# Reading mutations in an antibody against a Cro/CI family regulator

The target, a Cro/CI family transcriptional regulator from Comamonadaceae: MKKQDAIDRAGSSAALARILGIAPAAISQWGEQVPSARVWQLQVLKPEWFSQRKPSIVAPDEISRASGSELSHEVSPCR

The starting antibody Fv: VH: QVQLVQSGAEVKKPGSSVKVSCKASGGTFNNYAISWVRQAPGQGLEWMGSITPKYDTPNYAQKFQGRVTITADESTSTAYMELSSLRSEDTAVYYCARLETGSFAHWGQGTLVTVSS VL: DIQMTQSPSSVSASVGDRVTITCRASQGIGKFLNWYQQKPGKAPKLLIYAASTLQSGVPSRFSGSGSGTDFTLTISSLQPEDFATYYCQQILLGPTFGQGTKVEIK

Folding the sequences together gives this model.
Amino acid sequence: MKKQDAIDRAGSSAALARILGIAPAAISQWGEQVPSARVWQLQVLKPEWFSQRKPSIVAPDEISRASGSELSHEVSPCR
Amino acid sequence: QVQLVQSGAEVKKPGSSVKVSCKASGGTFNNYAISWVRQAPGQGLEWMGSITPKYDTPNYAQKFQGRVTITADESTSTAYMELSSLRSEDTAVYYCARLETGSFAHWGQGTLVTVSS
Amino acid sequence: DIQMTQSPSSVSASVGDRVTITCRASQGIGKFLNWYQQKPGKAPKLLIYAASTLQSGVPSRFSGSGSGTDFTLTISSLQPEDFATYYCQQILLGPTFGQGTKVEIK
Repeated sequence: MKKQDAIDRAGSSAALARILGIAPAAISQWGEQVPSARVWQLQVLKPEWFSQRKPSIVAPDEISRASGSELSHEVSPCR
Repeated sequence: QVQLVQSGAEVKKPGSSVKVSCKASGGTFNNYAISWVRQAPGQGLEWMGSITPKYDTPNYAQKFQGRVTITADESTSTAYMELSSLRSEDTAVYYCARLETGSFAHWGQGTLVTVSS
Repeated sequence: DIQMTQSPSSVSASVGDRVTITCRASQGIGKFLNWYQQKPGKAPKLLIYAASTLQSGVPSRFSGSGSGTDFTLTISSLQPEDFATYYCQQILLGPTFGQGTKVEIK
């Protein structure tokens, strides 16, 4: 798992550190890859990051919000 | 319906190596960690390590670091565990198990490895 | 490594008894604790995950509780098929198991 992919999924390096319960400085000390022990930890803490299936398939809030402030919030205001 | 089917029992001499296979079927292979867990006769369960095939980077228990090699072949949906420098204490049943939703819900049937002179 | 200590190592009980097994983690693991049942010659079977969530198909006489470091598995009314060895497992870091608790016929 690439370090940058994990940072992007978390939203920031600081957010990734909070998820893992480590200091942000520990992340900057990593090479280009997430250490394998931290990949395991992320698979336990964030299983949705590793699934190919969208979690919202059974959640009707996406449908009920289809006319409003839905999830993806793409910069497209016509939604 | 994930199924994990392991290779057959083996008898090995001390100092040799063993390679156990675990073939997955009935689901996606690449995204899920496959772990290896052993159980010596009359003893408890001991995690050895894991691999997520998509990332091809294994995670090893410290006790087995340097003796265990865990690999995956995506084309055959098969994980492998190789244990080197075998000793009589390595006599155990070796299981594969898949991490799913924070647990091991799916286990292989186990592979008995006997290390004797 | 996070060490898991189970208590007791064995229990002798009769059908209908309430059985309680405890598991203690060497450091906080939140609710990332699983319980397994194992019968001789068989792979372990998942009973409970996330400390208290019952796996599909597992009888409701099994329950789990706890968080942090102290966890309990309870069998409310022991049945003949429940004589087995039970293991706790932390899954938060590199997984580790308790040493097991053997539930035997009295």

The site spans the target's helical stretch from S36 to L45, plus M1 and W49 to Q52. Initially, VH and VL residues surround target W40, while VH Y55 lies against target M1, V39 and F50. Numbering is sequential along each chain.

All structures and binding outcomes here are computed, not measured. Each trial is compared with the parent sequence, the best design so far.

## Trial 1

Does VH T52->F send predicted binding up, down or nowhere?

Result: Down. The threonine in CDR-H2 hydrogen-bonds to target Q43. Phenylalanine packs against target V39, Q43 and F50 but cannot make that bond, and the pose shifts. A small polar residue seems to fit better.

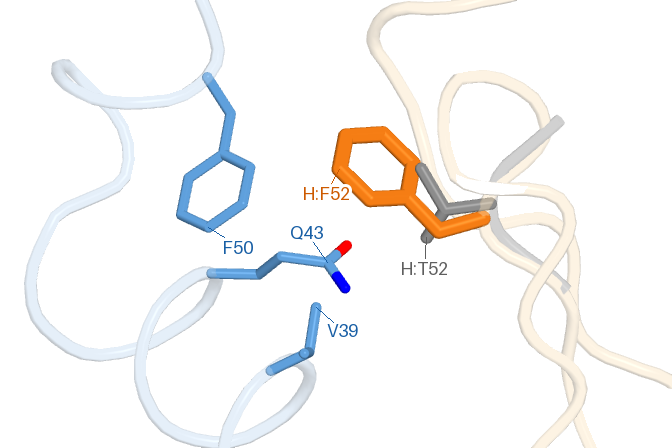
VH T52->F beside target V39, Q43 and F50, with the old side chain gray, the new orange and the target blue. The close-ups each come from a single predicted structure, whose polar contacts are dashed; a bond that most other predictions lack is treated as absent in the text.

## Trial 2

Would I regret ordering VH N30->R, VH T101->K and VL F32->Y?

Result: No, predicted binding improves, and this becomes the parent sequence. VL Y32 keeps the aromatic packing on target V44 and L45, VH K101 grazes target P47, and VH R30 makes no lasting contact. VH L99 also reaches target V44. No single mutation can be credited.

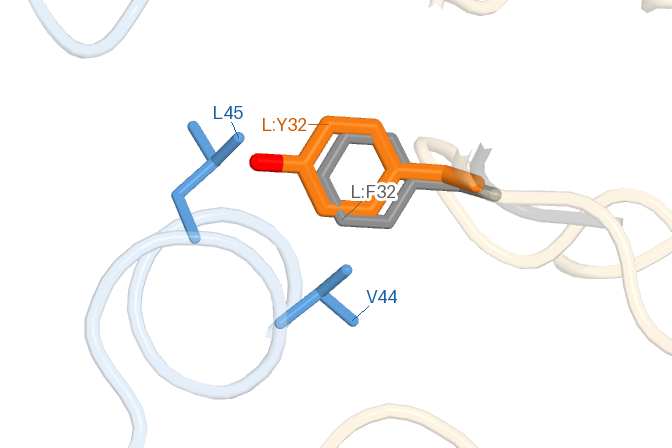
VL F32->Y beside target V44 and L45.

## Trial 3

True or false: VH T28->G, VH T57->Q and VL L92->S weaken predicted binding.

Result: True. VH Q57 gains hydrogen bonds to the backbone of target M1 and V34. However, VH G28 loses the bond to target Q52, and VL S92 gives up packing on target L45. Those losses may outweigh the gain.

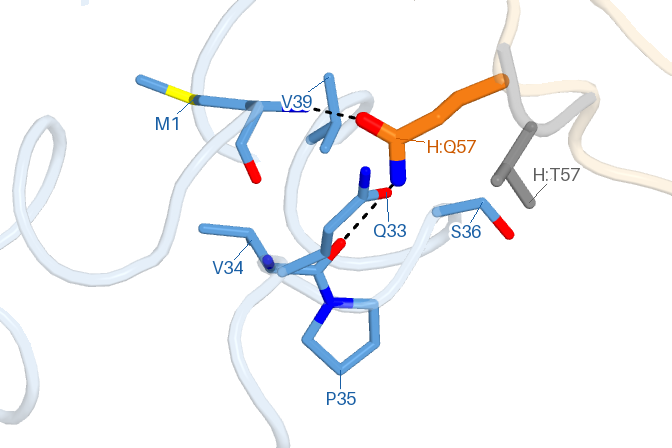
VH T57->Q near target M1, V34 and S36.

## Trial 4

Do VH S35->R, VH Y55->L and VL I91->S make a stronger or weaker candidate?

Result: Far weaker, by prediction, with no reliable pose. In the parent sequence, VL I91 packs on target W40 and V44, VH Y55 covers target M1, V39 and F50, and VH S35 brushes W40. Shrinking two hydrophobic contacts or crowding the tryptophan with arginine could be responsible.

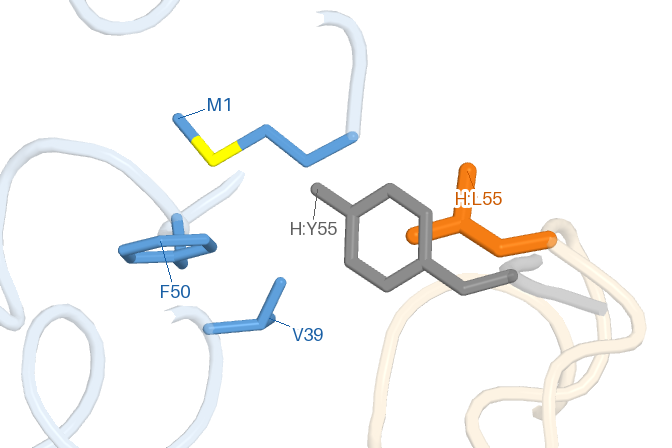
VH Y55->L with target M1, V39 and F50.

## Trial 5

Up, down or flat: how do VH N31->S, VH G102->A and VL G94->L affect predicted binding?

Result: Up, and all three are kept. Neither glycine held a contact; now VH A102 packs on target V44, and VL L94 on target A37 and W40, plausibly filling hydrophobic gaps. VH S31 stays peripheral, while VH N59 gains hydrogen bonds to target S36 and A37.

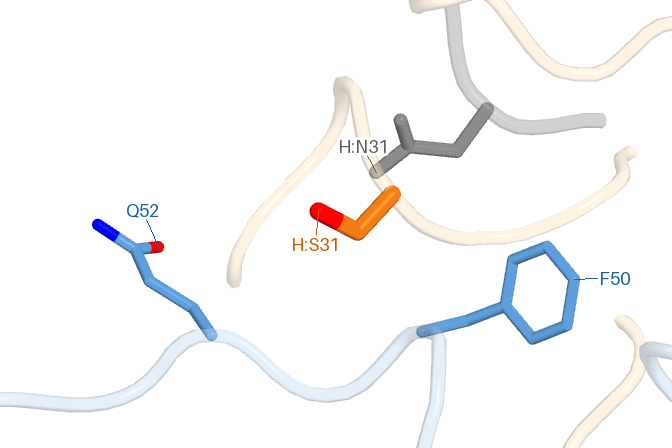
VH N31->S near target F50 and Q52.

## Trial 6

Would I regret ordering VH K54->F and VL G30->S?

Result: No, modelled binding improves, giving a new parent sequence. VH F54 packs on target F50 and S51, where lysine had no stable contact; VL position 30 stays unengaged. The pose shifts: VH S31 bonds to target F50's backbone, while VH A102 leaves target V44 and VL I91 loses its backbone bond to target W40. Aromatic packing is a plausible but untested cause.

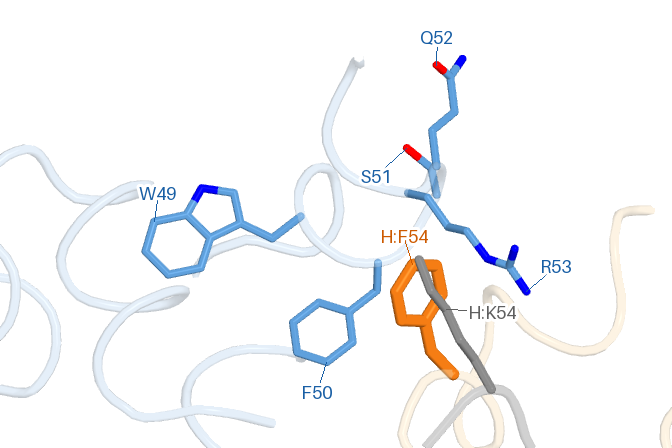
VH K54->F beside target F50 and S51.

## Trial 7

True or false: with VL L92->M and VL P95->Y, predicted binding falls.

Result: True, sharply, and no dependable pose emerges. VL L92 only skims target Q41 and L45, but VL P95 packs on target W40. Replacing its compact, rigid ring with tyrosine may distort CDR-L3, though methionine cannot be cleared.

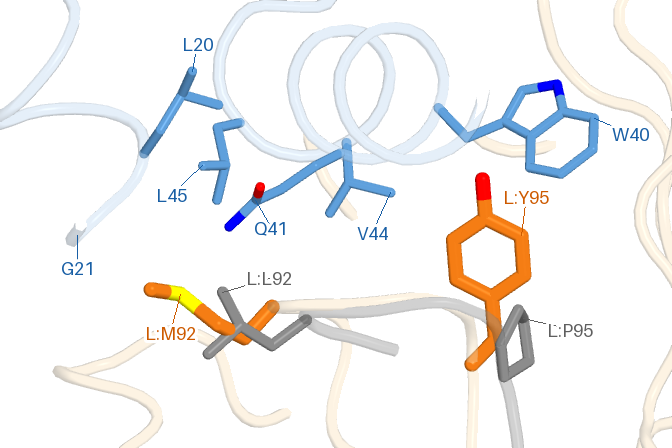
VL L92->M and VL P95->Y near target W40, Q41 and L45.

## Trial 8

Is VH L99->I a stronger or weaker candidate?

Result: Much weaker in the model. This CDR-H3 leucine packs on target W40, Q43 and V44; isoleucine keeps only W40, in a different pose. The two are isomers, so shape probably matters: isoleucine branches closer to the backbone.

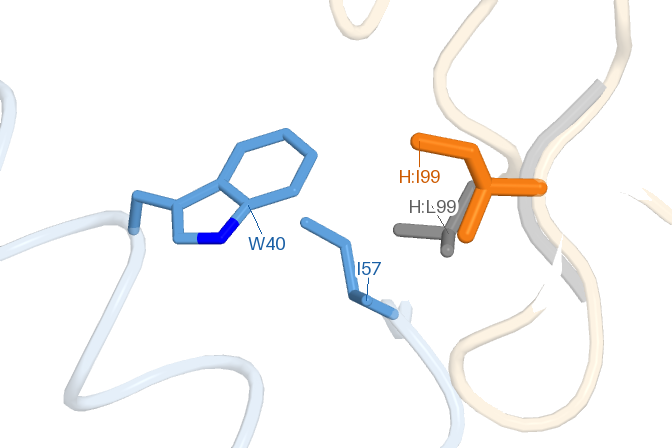
VH L99->I with target W40 and I57.

## Trial 9

Up, down or flat: where do VH F54->Y, VH L99->A and VL L94->M take predicted binding?

Result: Far down, without a credible pose. VH F54 packs on target F50 and S51 in the parent sequence, and both leucines meet target W40. Given Trial 8, truncating VH L99 is a reasonable suspect, but it is not isolated.

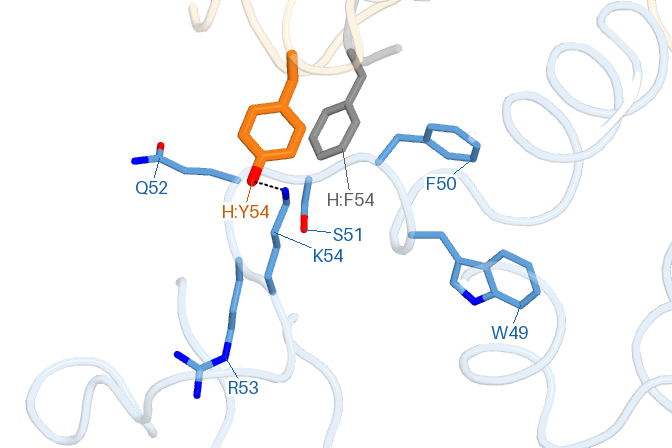
VH F54->Y near target F50 and S51.

## Trial 10

Would I regret ordering VH R30->Y and VH S31->H?

Result: Probably; predicted binding worsens. Both new rings pack on target R53, and VH H31 bonds to the backbone of target F50, R53 and K54. Yet position 31 loses its backbone bond to target Q43, and VH T52 and F54 release target F50. The outlying contacts apparently fail to compensate.

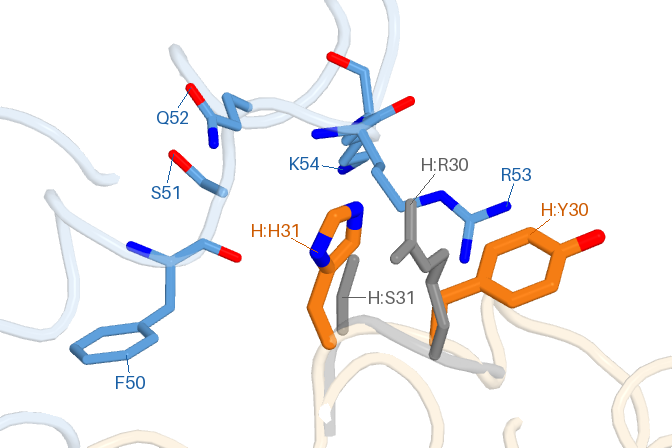
VH R30->Y and VH S31->H along target F50 to K54.

## Trial 11

True or false: VH S50->I, VL Y32->F and VL L93->V lower predicted binding.

Result: True, greatly, leaving no trustworthy pose. In the parent sequence, VH S50 packs on target W40 and VL L93 bonds to it through its backbone, so branched replacements may disturb that pocket. Phenylalanine at VL 32 already packed on target V44 and L45 at the start, making it a less likely culprit.

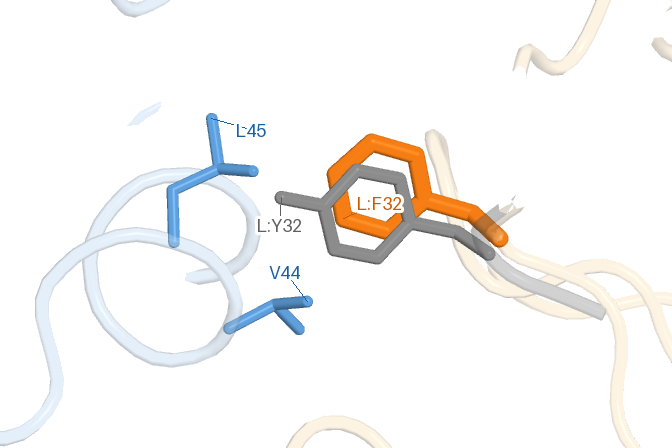
VL Y32->F with target V44 and L45.

## Trial 12

Do VH S31->G and VL I91->L make a stronger or weaker candidate?

Result: Far weaker, the model suggests. VH G31 loses the bond to target F50's backbone. VL L91 gains a backbone bond to target W40 but stops packing on it, retaining target V44. The pose shifts, and VH T52 and F54 leave F50. Both aromatic patches seem to loosen.

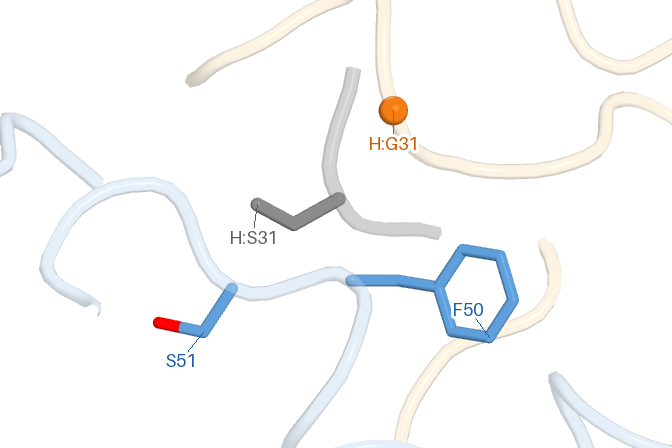
VH S31->G near target F50 and S51.

## Trial 13

Up, down or flat: what do VH Y55->H, VL I91->P and VL L92->E do to predicted binding?

Result: Far down; the pose cannot be placed reliably. Histidine shrinks the ring covering target M1 and F50, proline constrains the loop at target W40 and V44, and glutamate brings charge near target L45. Any could contribute.

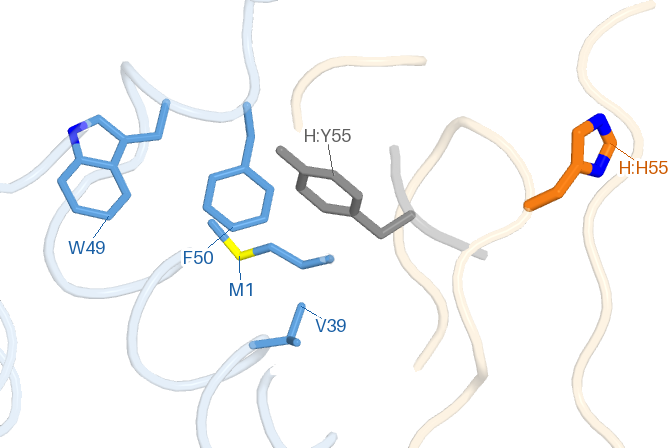
VH Y55->H with target M1, V39 and F50.

## Trial 14

Would I regret ordering VL L93->F?

Result: No, binding is predicted to improve, and the mutation joins the parent sequence. Both residues bond to target W40 through their backbone, so direct contacts do not explain the gain. VL I91 recovers its own backbone bond to W40 and VL L92 packs on target L45, suggesting a better-seated CDR-L3.

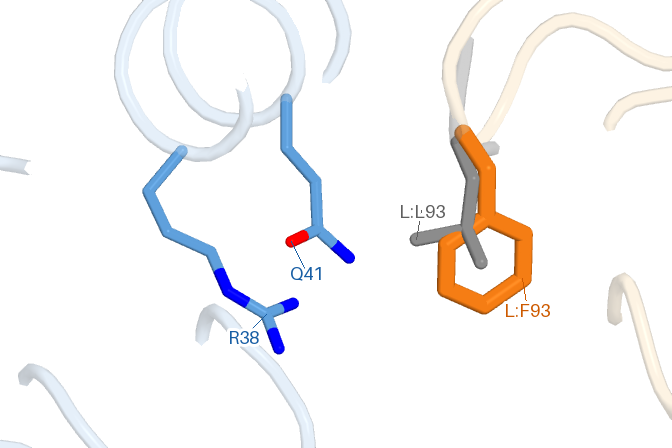
VL L93->F near target R38 and Q41.

## Trial 15

True or false: VH S31->D, VL I91->F and VL L94->P reduce predicted binding.

Result: True, severely, with no convincing pose. Both VL positions pack on target W40 in the parent sequence, where a bulky ring or a proline may fit poorly. Aspartate also adds charge where VH S31's backbone bonds to target Q43.

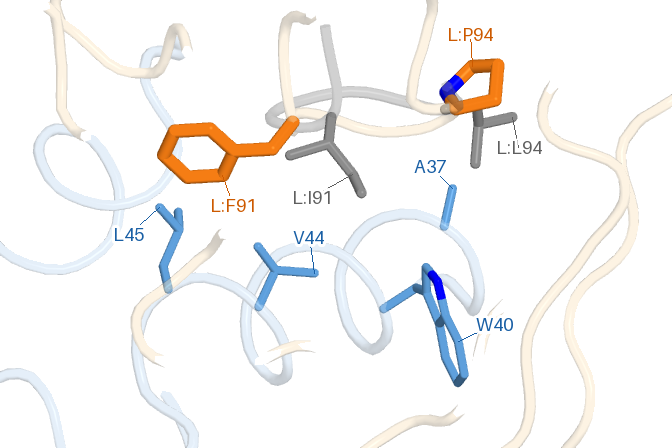
VL I91->F and VL L94->P around target A37, W40 and V44.

## Trial 16

Do VH Y32->W, VH S50->V and VL L94->Y make a stronger or weaker candidate?

Result: Weaker, as modelled. VL Y94 retains leucine's packing and adds hydrogen bonds to target S36 and A37. VH V50 still meets target W40, while VH W32 loses a faint contact with target Q43. The pose shifts, pulling VH A33 off W40 and VH S31 off Q43, perhaps through crowding.

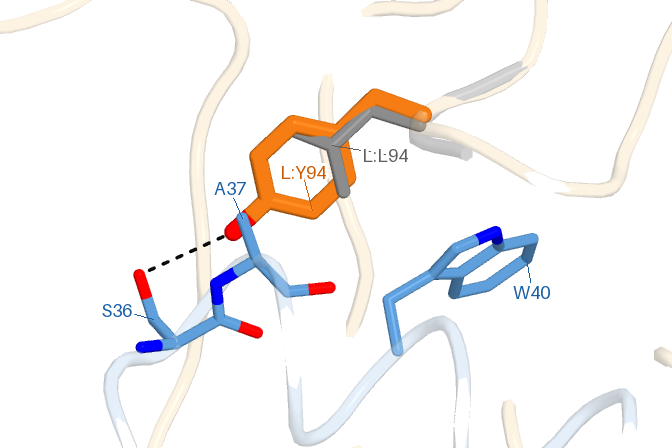
VL L94->Y beside target S36, A37 and W40.

## What the target wants

The best design comes from Trial 14 and is predicted to bind far better than the start, with a confidently modelled interface.

Its sequence: VH: QVQLVQSGAEVKKPGSSVKVSCKASGGTFRSYAISWVRQAPGQGLEWMGSITPFYDTPNYAQKFQGRVTITADESTSTAYMELSSLRSEDTAVYYCARLEKASFAHWGQGTLVTVSS VL: DIQMTQSPSSVSASVGDRVTITCRASQGISKYLNWYQQKPGKAPKLLIYAASTLQSGVPSRFSGSGSGTDFTLTISSLQPEDFATYYCQQILFLPTFGQGTKVEIK

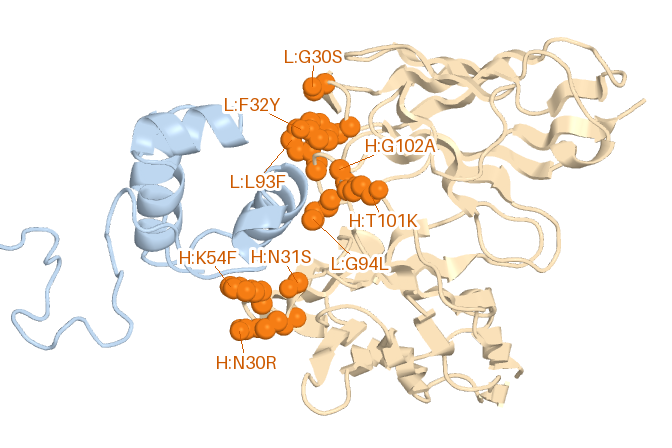
The final complex, with the target pale blue, the binder pale orange and mutated side chains as orange spheres.

The predictions favor a close-fitting pocket around target W40: small VH A33 and S50, hydrophobic VH L99 and F104, and VL I91, L94 and P95. VL I91 and F93 add backbone hydrogen bonds to that tryptophan.

Around the pocket, they favor aromatic VH F54 and Y55 against target F50, and VL Y32 and L92 over the target's V44 and L45 patch. Compact polar residues supply hydrogen bonds: VH S31, through its backbone, and T52 to target Q43, and VH N59 to target S36 and A37.

They argue against a bulky ring at VH 52, even a subtle shape change at VH 99, and trading central packing for peripheral hydrogen bonds. Every variant altering VL I91 is also predicted to bind far worse, though each carries other mutations.